# Reading a predicted antibody interface on an Asp23/Gls24 family protein

Our target is an Asp23/Gls24 family envelope stress response protein from Bacillota.

Target: MPNKIISKDGTITITKDVIADIAGAATIECYGIVGMATQTLQDSLFQLIGTESLNKGISVKTKDDKISIDLYILVSYGTKISVVAQNIIENVRYKVEKLTGVGIEKINVIVQGVRTID

The starting binder, our first baseline, is an antibody Fv, heavy chain (H:) and light chain (L:), each numbered straight along the chain as shown: VH: QVQLVQSGAEVKKPGASVKVSCRASGYSVYDNGLSWVRQAPGQGLEWMGWIMDGFKATDYSQKLQGRVTMTTDTSTNTVYMELRTLQSDDTAVYYCARTYLEITEEGIAPYINVWGQGTTVTVSS VL: DVVMTQSPLSLPVTLGQPASISCRSSQSLEFGDFDNYLNWFQQGPGQSPRRLIYKSSDRASGVPDRFSGSGSGTDFTLKISRVEAEDVGVYYCMQNLQSPPTFGGGTKVEIK

The two are predicted to dock like this:
Amino acid sequence: MPNKIISKDGTITITKDVIADIAGAATIECYGIVGMATQTLQDSLFQLIGTESLNKGISVKTKDDKISIDLYILVSYGTKISVVAQNIIENVRYKVEKLTGVGIEKINVIVQGVRTID
Amino acid sequence: QVQLVQSGAEVKKPGASVKVSCRASGYSVYDNGLSWVRQAPGQGLEWMGWIMDGFKATDYSQKLQGRVTMTTDTSTNTVYMELRTLQSDDTAVYYCARTYLEITEEGIAPYINVWGQGTTVTVSS
Amino acid sequence: DVVMTQSPLSLPVTLGQPASISCRSSQSLEFGDFDNYLNWFQQGPGQSPRRLIYKSSDRASGVPDRFSGSGSGTDFTLKISRVEAEDVGVYYCMQNLQSPPTFGGGTKVEIK
Repeated sequence: MPNKIISKDGTITITKDVIADIAGAATIECYGIVGMATQTLQDSLFQLIGTESLNKGISVKTKDDKISIDLYILVSYGTKISVVAQNIIENVRYKVEKLTGVGIEKINVIVQGVRTID
Repeated sequence: QVQLVQSGAEVKKPGASVKVSCRASGYSVYDNGLSWVRQAPGQGLEWMGWIMDGFKATDYSQKLQGRVTMTTDTSTNTVYMELRTLQSDDTAVYYCARTYLEITEEGIAPYINVWGQGTTVTVSS
Repeated sequence: DVVMTQSPLSLPVTLGQPASISCRSSQSLEFGDFDNYLNWFQQGPGQSPRRLIYKSSDRASGVPDRFSGSGSGTDFTLKISRVEAEDVGVYYCMQNLQSPPTFGGGTKVEIK
């Protein structure tokens, strides 16, 4: 059962991790998603993130009791990115808000790459 | 690491076309896109457009609408930018740059992070 | 199109001293959330641009921490805490909130 206490003073790390875990699970269940990806560009390549570490492809930011979530994803070839991205945003918002009671101000989808699904 | 290597300098007459290539290494142009940005002599930077072939998507500057086409050859990991109906004010250095997209509920924000070395295109009669 | 105005146009600096560059947009670059869609690039003499800052204050990978970005809405600042010789060149801001992305006119930083 999620607790919805969010703090800027450093006790929030566990709460941000919970939000990220929920967001990751909600993302990978959407149609057209291959998985989460790392957010770094100096590695020249994103890395597909295993299901045990989905939160490494997610950045949770807080400002004035508001939350912004950045999702770094890999999508499947042949999908319309606008449709895939909106479905992810809707599902992540629904699941995070339902399970934590915390309102999400914004969800951003960063597409790191495209893969074929065999 | 990520590198973008562009084709060599071009000299063209007004009315001609130019096709500049940008070969990527360290990543697949299928996975990430490319922007093209040009810089006239002694001037600032002007965005021309981006291509994201994995999504079959492009966005071209309206200023250049109808004159620019961007294509991808994934077998050589190369993006091409063709600018048609050249005029003297198209004289510039043309840069390709690695591009990724941020998609929000309200729009698409393209980001540019790694730049090619530039290709000088001179249009003179 | 969103107009980006930089000041100053030319900024002579002394090595080891701070420098500050201003960028103003004709429209707010804060849209739909608490991010600001403002980027900074540096173009050294005879070189291609390189990204310094994105989202107004996020430093790109490999960029020294003497570079910092700040500001919101329509007013943004790039600061160099202690100028080094390799910091010379032209600095450009760019907005990526509205298509087309647009650049400022540039600020030339040169050693006095």

Every structure and every binding outcome here is computed; nothing has been measured.

## The far side of CDR-H3

We begin with a single mutation in the third heavy loop, H:E105->K. Computed scoring against the target places it far below the baseline, so H:E105 stays. In the baseline, H:E105 packs on target I89 and forms a salt bridge with target R93. With lysine there, the model finds no placement it trusts, so there are no new contacts to read. The likely problem is charge: lysine brings a positive group towards an arginine that is already positive.

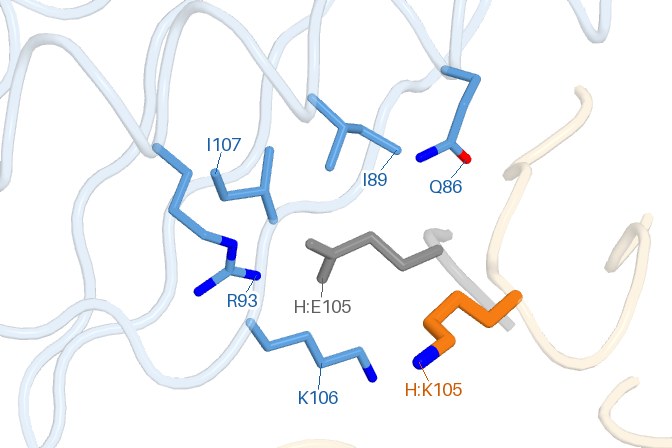
H:E105->K, with the old side chain in gray, the new one in orange and target residues Q86, I89, R93, K106 and I107 in blue. Here and below, any dashes link polar atoms that lie close in one sampled model; some don't hold up in repeat predictions, and the text doesn't count them.

The next variant combines H:K56->Y in CDR-H2 with H:I103->F and H:E105->M in CDR-H3. In the model, the binder bearing all three underperforms the baseline, and none is kept. Before the change, H:K56 hydrogen-bonds to target Y77 and packs on it, while H:I103 packs on target I81 and A85 and pairs backbone to backbone with V109. The variant's pose is too uncertain to show what replaces these contacts. The larger phenylalanine may crowd the spot beside I81 and A85, but with three mutations together the blame can't be assigned.

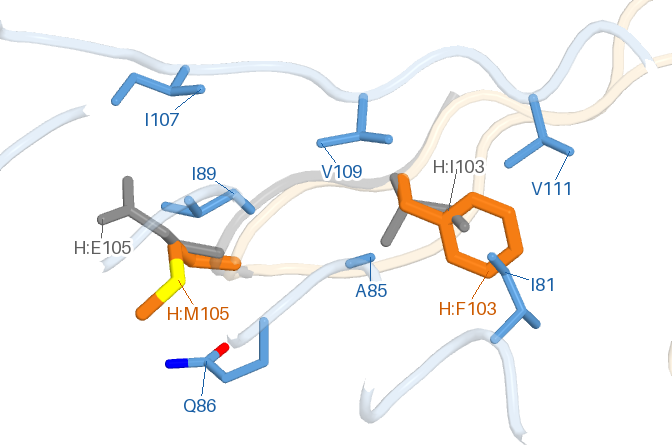
H:I103->F and H:E105->M, with target residues I81, A85, Q86, I89, I107, V109 and V111.

## CDR-H1 and its neighbor, CDR-H2

Now the first heavy loop: H:D31->E, together with H:K56->N in CDR-H2. For this pair, the model expects binding to hold, about level with the baseline, which stays as it was. H:D31 packs on target F46 and forms a salt bridge with target R115. Glutamate keeps that bridge, loses the F46 packing and gains a backbone-to-backbone hydrogen bond with V114. H:N56 loses the steady contact with Y77. Glutamate carries the same negative charge as aspartate, which probably helps explain why R115 keeps its partner.

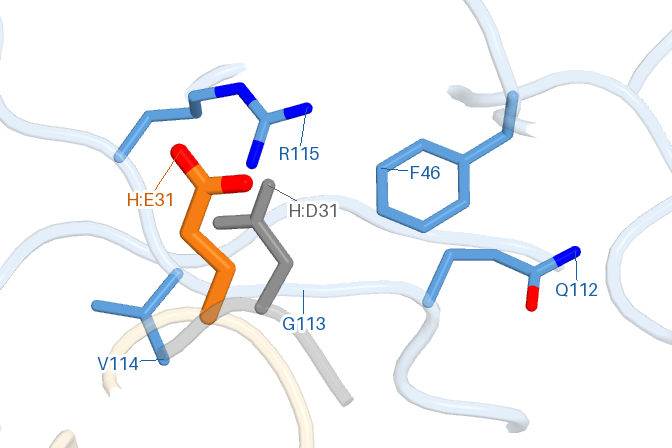
H:D31->E, with target residues F46, Q112, G113, V114 and R115.

Staying in CDR-H1, we take H:V29->F with H:Y30->D. Judged against the baseline, this pair is predicted to confer improved binding to the target. Both mutations are carried forward, and this variant is the new baseline. The contacts don't readily explain it. H:Y30 had packed on target Y77 and V114, whereas H:D30 only grazes V114, and residue 29 has no steady contact before or after. Elsewhere, L:R51 gains a salt bridge with target D43, while H:N32 loses a hydrogen bond to the backbone of Q112. The pair was tested together, so neither mutation can claim the gain.

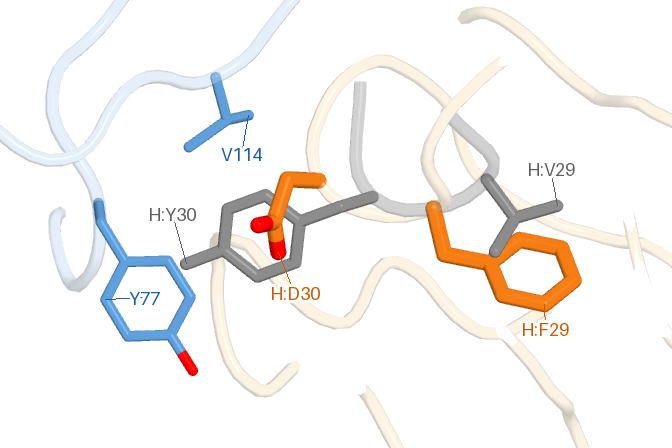
H:Y30->D and H:V29->F, with target residues Y77 and V114.

## The light chain's first loop, alongside the heavy loops

Here H:R98->K and H:L101->I in CDR-H3 join L:F34->Y in CDR-L1. When you put these three into the binder, predicted affinity for the target falls sharply, and the baseline stands. L:F34 lies against a broad patch of the target: K61, T62, K63, K66, I67, S68 and E105. H:L101 pairs backbone to backbone with V111, and H:R98 makes only a slight contact with S44. The variant has no dependable pose. Tyrosine adds a polar hydroxyl to a nonpolar ring, which may suit that patch less well, though the other two mutations could also be responsible.

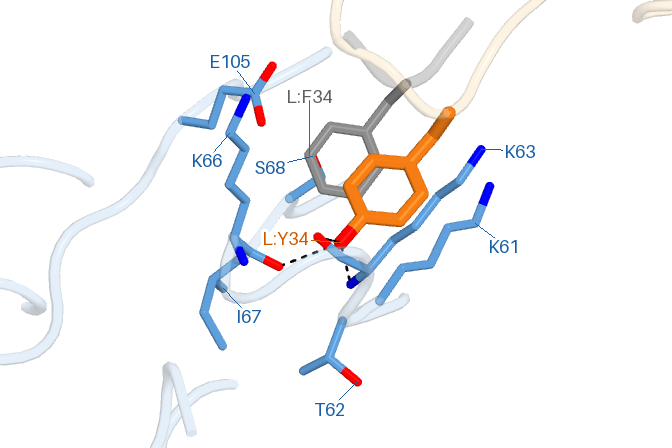
L:F34->Y, with target residues K61, T62, K63, K66, I67, S68 and E105.

Next come H:N32->Y in CDR-H1, H:K56->L in CDR-H2 and L:D33->Q in CDR-L1. This variant vs. the baseline, predicted binding: advantage to the baseline, which we keep. L:D33 forms a salt bridge with target K66, although it also sits near the like charge of target E105. Glutamine keeps the backbone hydrogen bond to K63 and still packs on K66, but being neutral it can't form the salt bridge, which may cost something. H:L56 now packs on G78, and H:Y32 makes only a glancing contact with Q42. Three changes at once leave the cause open.

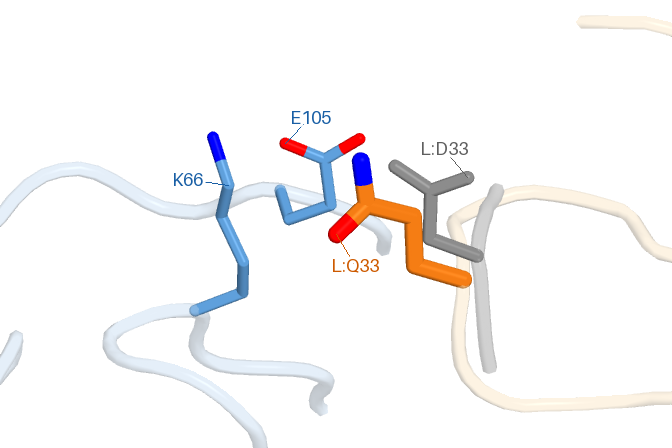
L:D33->Q, with target residues K66 and E105.

Then H:D30->Y, H:N32->Y and H:L101->I, spread over CDR-H1 and CDR-H3. Computed scoring places this variant level with the baseline, so nothing changes hands. H:Y30 recovers packing on Y77 and V114 and adds T116. H:Y32 merely brushes D43. H:I101 gives up the backbone pairing with V111 for light contacts with I81, V109, I110 and V111 itself. Tyrosine's larger aromatic surface plausibly accounts for the extra packing at position 30, yet more contact here brings no predicted gain overall.

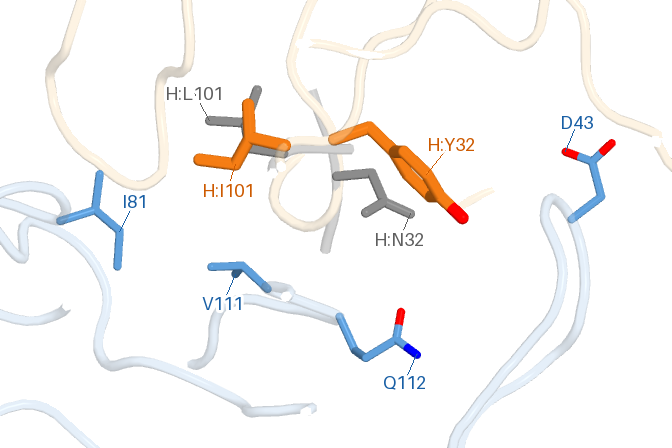
H:L101->I and H:N32->Y, with target residues D43, I81, V111 and Q112.

Two more changes in CDR-H3 follow: H:E106->Y and H:N113->D. In the model, the binder bearing them underperforms the baseline by a wide margin, and both are dropped. H:E106 has no steady contact with the target to begin with, while H:N113 packs on target D43. No reliable pose emerges for the variant. Aspartate would put a negative charge beside the negative D43, a plausible source of repulsion, but the tyrosine at 106 came along too and its share is unknown.

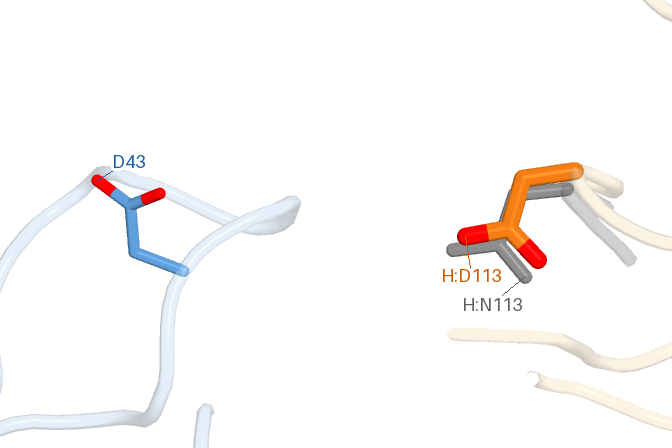
H:N113->D, with target residue D43.

Back to L:F34, this time as L:F34->D, paired with H:G54->M in CDR-H2. For this variant, the model expects binding to fall steeply, and the baseline holds its place. H:G54 starts with a backbone-to-backbone hydrogen bond to G78, and L:F34 with its broad patch from K61 to E105. Neither replacement can be placed with confidence. Aspartate swaps a large nonpolar ring for a small charged group, so it probably gives up much of that packing, even with lysines nearby. The methionine at 54 may matter as well.

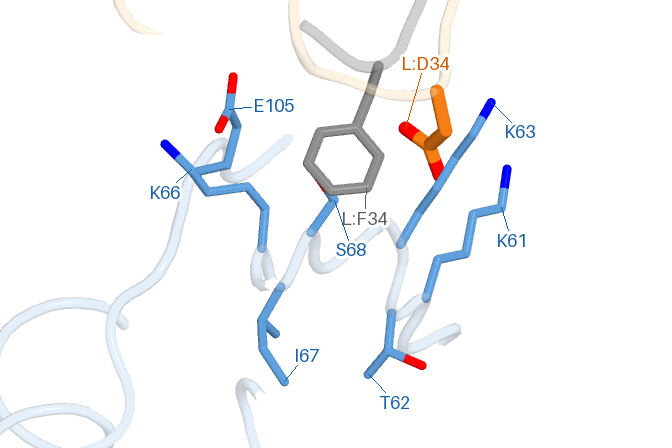
L:F34->D, with target residues K61, T62, K63, K66, I67, S68 and E105.

The same light-chain position appears again in L:F34->V, with H:D30->R in CDR-H1 and H:I108->R in CDR-H3. Judged against the baseline, this trio is predicted to confer much diminished binding to the target, and it is set aside. H:D30 has only a faint contact with V114, and H:I108 none that is steady, so L:F34 is the residue with the most contact to lose. Valine stays nonpolar but is smaller and has no ring, so it likely covers less of the patch. The pose is again unreliable, and the two added arginines cloud the reading.

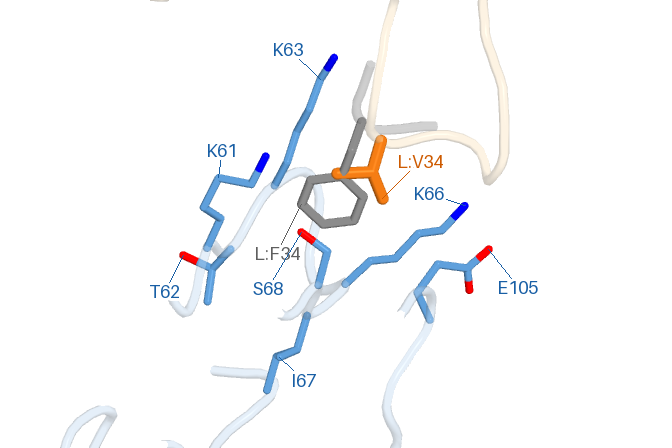
L:F34->V, with target residues K61, T62, K63, K66, I67, S68 and E105.

## CDR-H3 again, then the edges of the first loops

We return to position 105 with one mutation, H:E105->G. When you put it into the binder, predicted affinity for the target holds, and the baseline keeps its glutamate. Glycine has no side chain to offer, so the packing on I89 and the salt bridge with R93 both go. Elsewhere H:D30 gains a hydrogen bond to T116, H:R98 gains one to the backbone of Q112, and H:V114 packs on target S44. These may make up for the loss. Set beside the lysine variant, this suggests that a positive charge near R93 is a worse problem than an empty space.

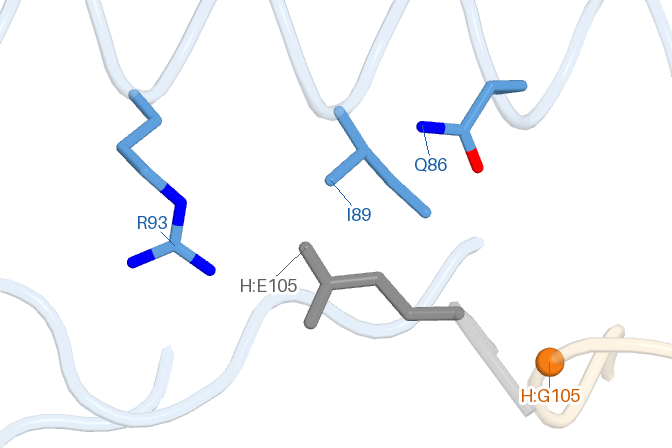
H:E105->G, with target residues Q86, I89 and R93.

Now H:N32->W in CDR-H1, H:I108->T in CDR-H3 and L:G32->S in CDR-L1. This variant vs. the baseline, predicted binding: advantage to the baseline, and all three are dropped. On contacts alone, that is hard to explain. H:W32 packs on F46, L:S32 packs on target E105 and K106, and H:D31 gains packing on G113 and a hydrogen bond to the backbone of V114. The listed loss is the salt bridge between L:R51 and D43. Position 108 has no steady contact either way.

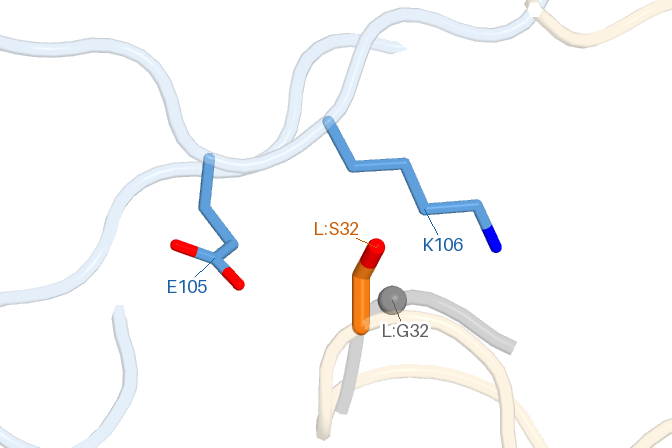
L:G32->S, with target residues E105 and K106.

## Where CDR-H1 and CDR-H2 meet the target

This variant carries H:S28->I in CDR-H1, H:G54->A in CDR-H2 and L:F31->I in CDR-L1. Computed scoring places it above the baseline, so all three are carried forward into a new baseline. H:I28 now packs on target L45, where serine had no steady contact. H:A54 packs on V114, and L:I31 keeps the packing on K106 that phenylalanine had. H:D30 now hydrogen-bonds to Y77 and packs on it, while the L:R51 bridge to D43 disappears. The added nonpolar surface at 28 and 54 may help, but the three are not separated.

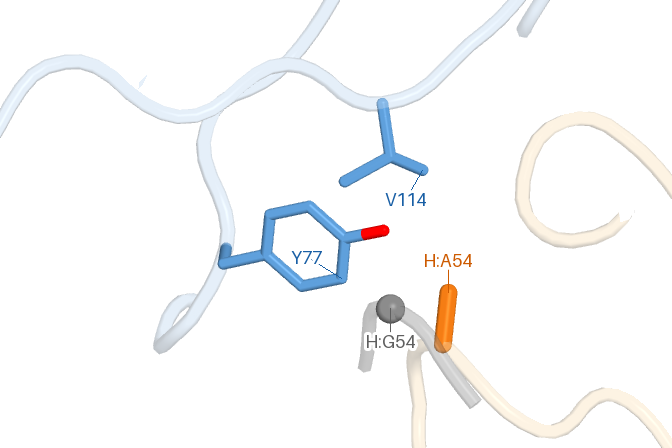
H:G54->A, with target residues Y77 and V114.

One step along CDR-H2 is a single mutation, H:F55->L. In the model, the binder bearing it outperforms the baseline, and leucine is carried forward as part of the new baseline. H:F55 packs on V75, I81, V111 and V114. Leucine keeps three of these and lets go of V111. L:Y37 gains packing on K106, while L:K55 loses its salt bridge with D70. Because this mutation stands alone, the predicted gain belongs to it. A plausible reason is that leucine stays nonpolar for this valine and isoleucine surface while being less bulky than phenylalanine.

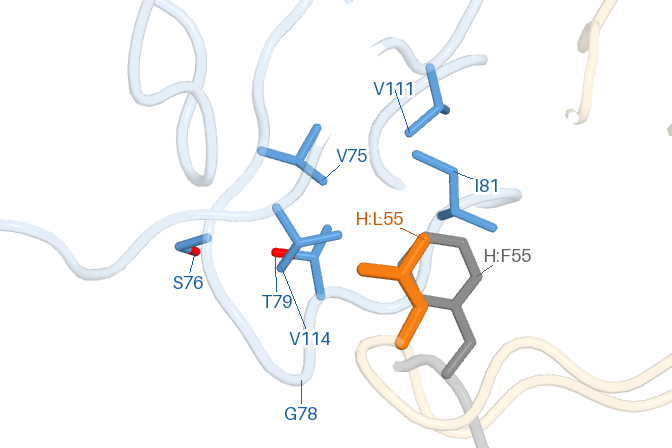
H:F55->L, with target residues V75, S76, G78, T79, I81, V111 and V114.

## Around the rim, from CDR-H3 back to CDR-H1

Three CDR-H3 changes come together: H:Y100->H, H:T104->H and H:E105->Y. For this variant, the model expects binding to fall, and the baseline stays. H:H104 keeps the backbone hydrogen bond to Q86. H:Y105 touches Q86 and I89 only lightly and loses the salt bridge with R93, since tyrosine has no negative charge to offer. That loss alone is a weak explanation, because glycine at 105 loses the same bridge and holds level. H:H100 trades a light touch on I110 for one on Q42. The contacts leave the cause unsettled.

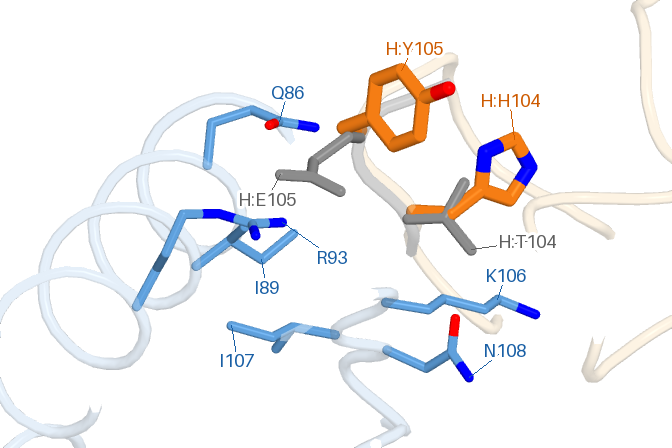
H:T104->H and H:E105->Y, with target residues Q86, I89, R93, K106, I107 and N108.

Next, H:D31->G in CDR-H1 is combined with H:L55->F in CDR-H2, which restores the original phenylalanine. Judged against the baseline, the pair is predicted to confer diminished binding to the target, and neither is kept. H:D31 had packed on G113, hydrogen-bonded to the backbone of V114 and bridged to R115. Glycine only skims Y77 and V114, and with no charged side chain it leaves R115 unpaired, a likely cost. H:F55 packs on the same three residues as leucine. The drop may come from either change or both.

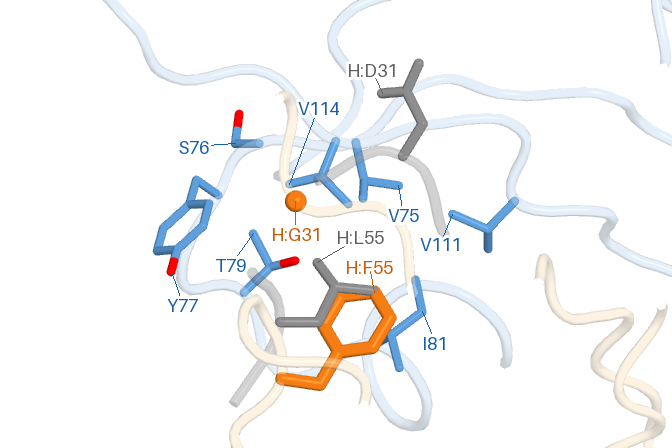
H:L55->F and H:D31->G, with target residues V75, S76, Y77, T79, I81, V111 and V114.

At the start of CDR-H1 we try H:Y27->F, on its own. When you put it into the binder, predicted affinity for the target falls steeply, and tyrosine remains. H:Y27 packs on target S44; phenylalanine has no steady contact. Nearby, H:D30 loses both its contacts with Y77, and H:D31 loses its hydrogen bond to the backbone of V114. The mutation removes only a hydroxyl, so that polar group probably matters beside a polar serine, though the contacts don't fully account for so large a drop.

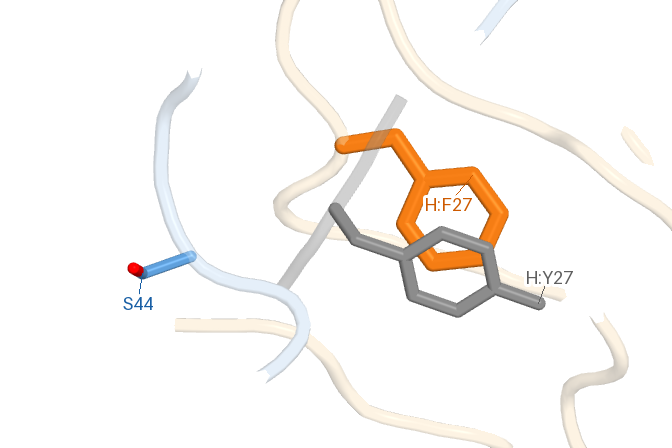
H:Y27->F, with target residue S44.

## The best design

The overall best is the variant completed by H:F55->L. It carries H:S28->I, H:V29->F, H:Y30->D, H:G54->A, H:F55->L and L:F31->I, and its predicted binding is far better than the starting design's: VH: QVQLVQSGAEVKKPGASVKVSCRASGYIFDDNGLSWVRQAPGQGLEWMGWIMDALKATDYSQKLQGRVTMTTDTSTNTVYMELRTLQSDDTAVYYCARTYLEITEEGIAPYINVWGQGTTVTVSS VL: DVVMTQSPLSLPVTLGQPASISCRSSQSLEIGDFDNYLNWFQQGPGQSPRRLIYKSSDRASGVPDRFSGSGSGTDFTLKISRVEAEDVGVYYCMQNLQSPPTFGGGTKVEIK

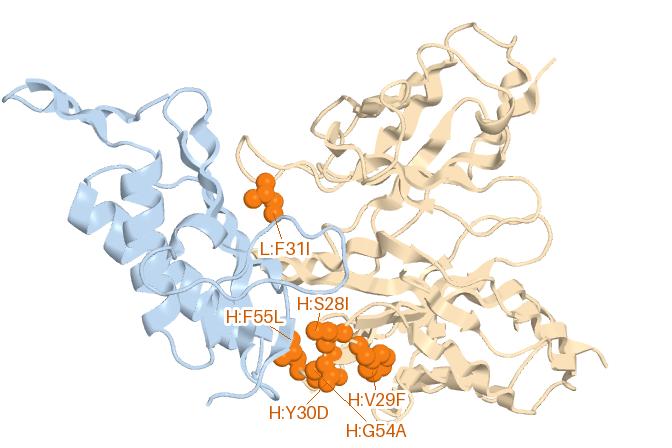
The whole final complex, with the target in pale blue, the binder in pale orange and the side chains that differ from the start as orange spheres.

## What this target wants from a binder

In CDR-H1, the predictions favor tyrosine at H:27, beside S44, and a negative charge at H:31 to pair with R115. Glutamate at 31 holds level in company; glycine falls, also in company. Aspartate at H:30 reaches Y77 in the final model, but tyrosine there also held level, so that preference is soft. Large aromatics at H:32 show no predicted benefit.

In CDR-H2, leucine at H:55 is the clearest lesson: a mid-sized nonpolar side chain against V75, I81 and V114. Small alanine at H:54 belongs to an improved variant, though its own share is unknown.

In CDR-H3, H:I103 fills the space by I81 and A85, and the backbones of H:L101 and H:I103 pair with V111 and V109. At H:105, avoid a positive charge near R93. Glutamate suits the spot, but glycine's level result says its salt bridge isn't essential.

In CDR-L1, keep phenylalanine at L:34 against the patch from K61 to E105. Tyrosine, aspartate and valine all sit in variants that fall far, though never alone. Negative charges at L:33 and L:35 suit the lysines around them, K66 for the first and K61 and K106 for the second; only L:33 was varied, and not by itself.

So the predictions favor a nonpolar center, negative charges facing the target's lysines and arginines, and caution with bulk or positive charge where the fit is already close.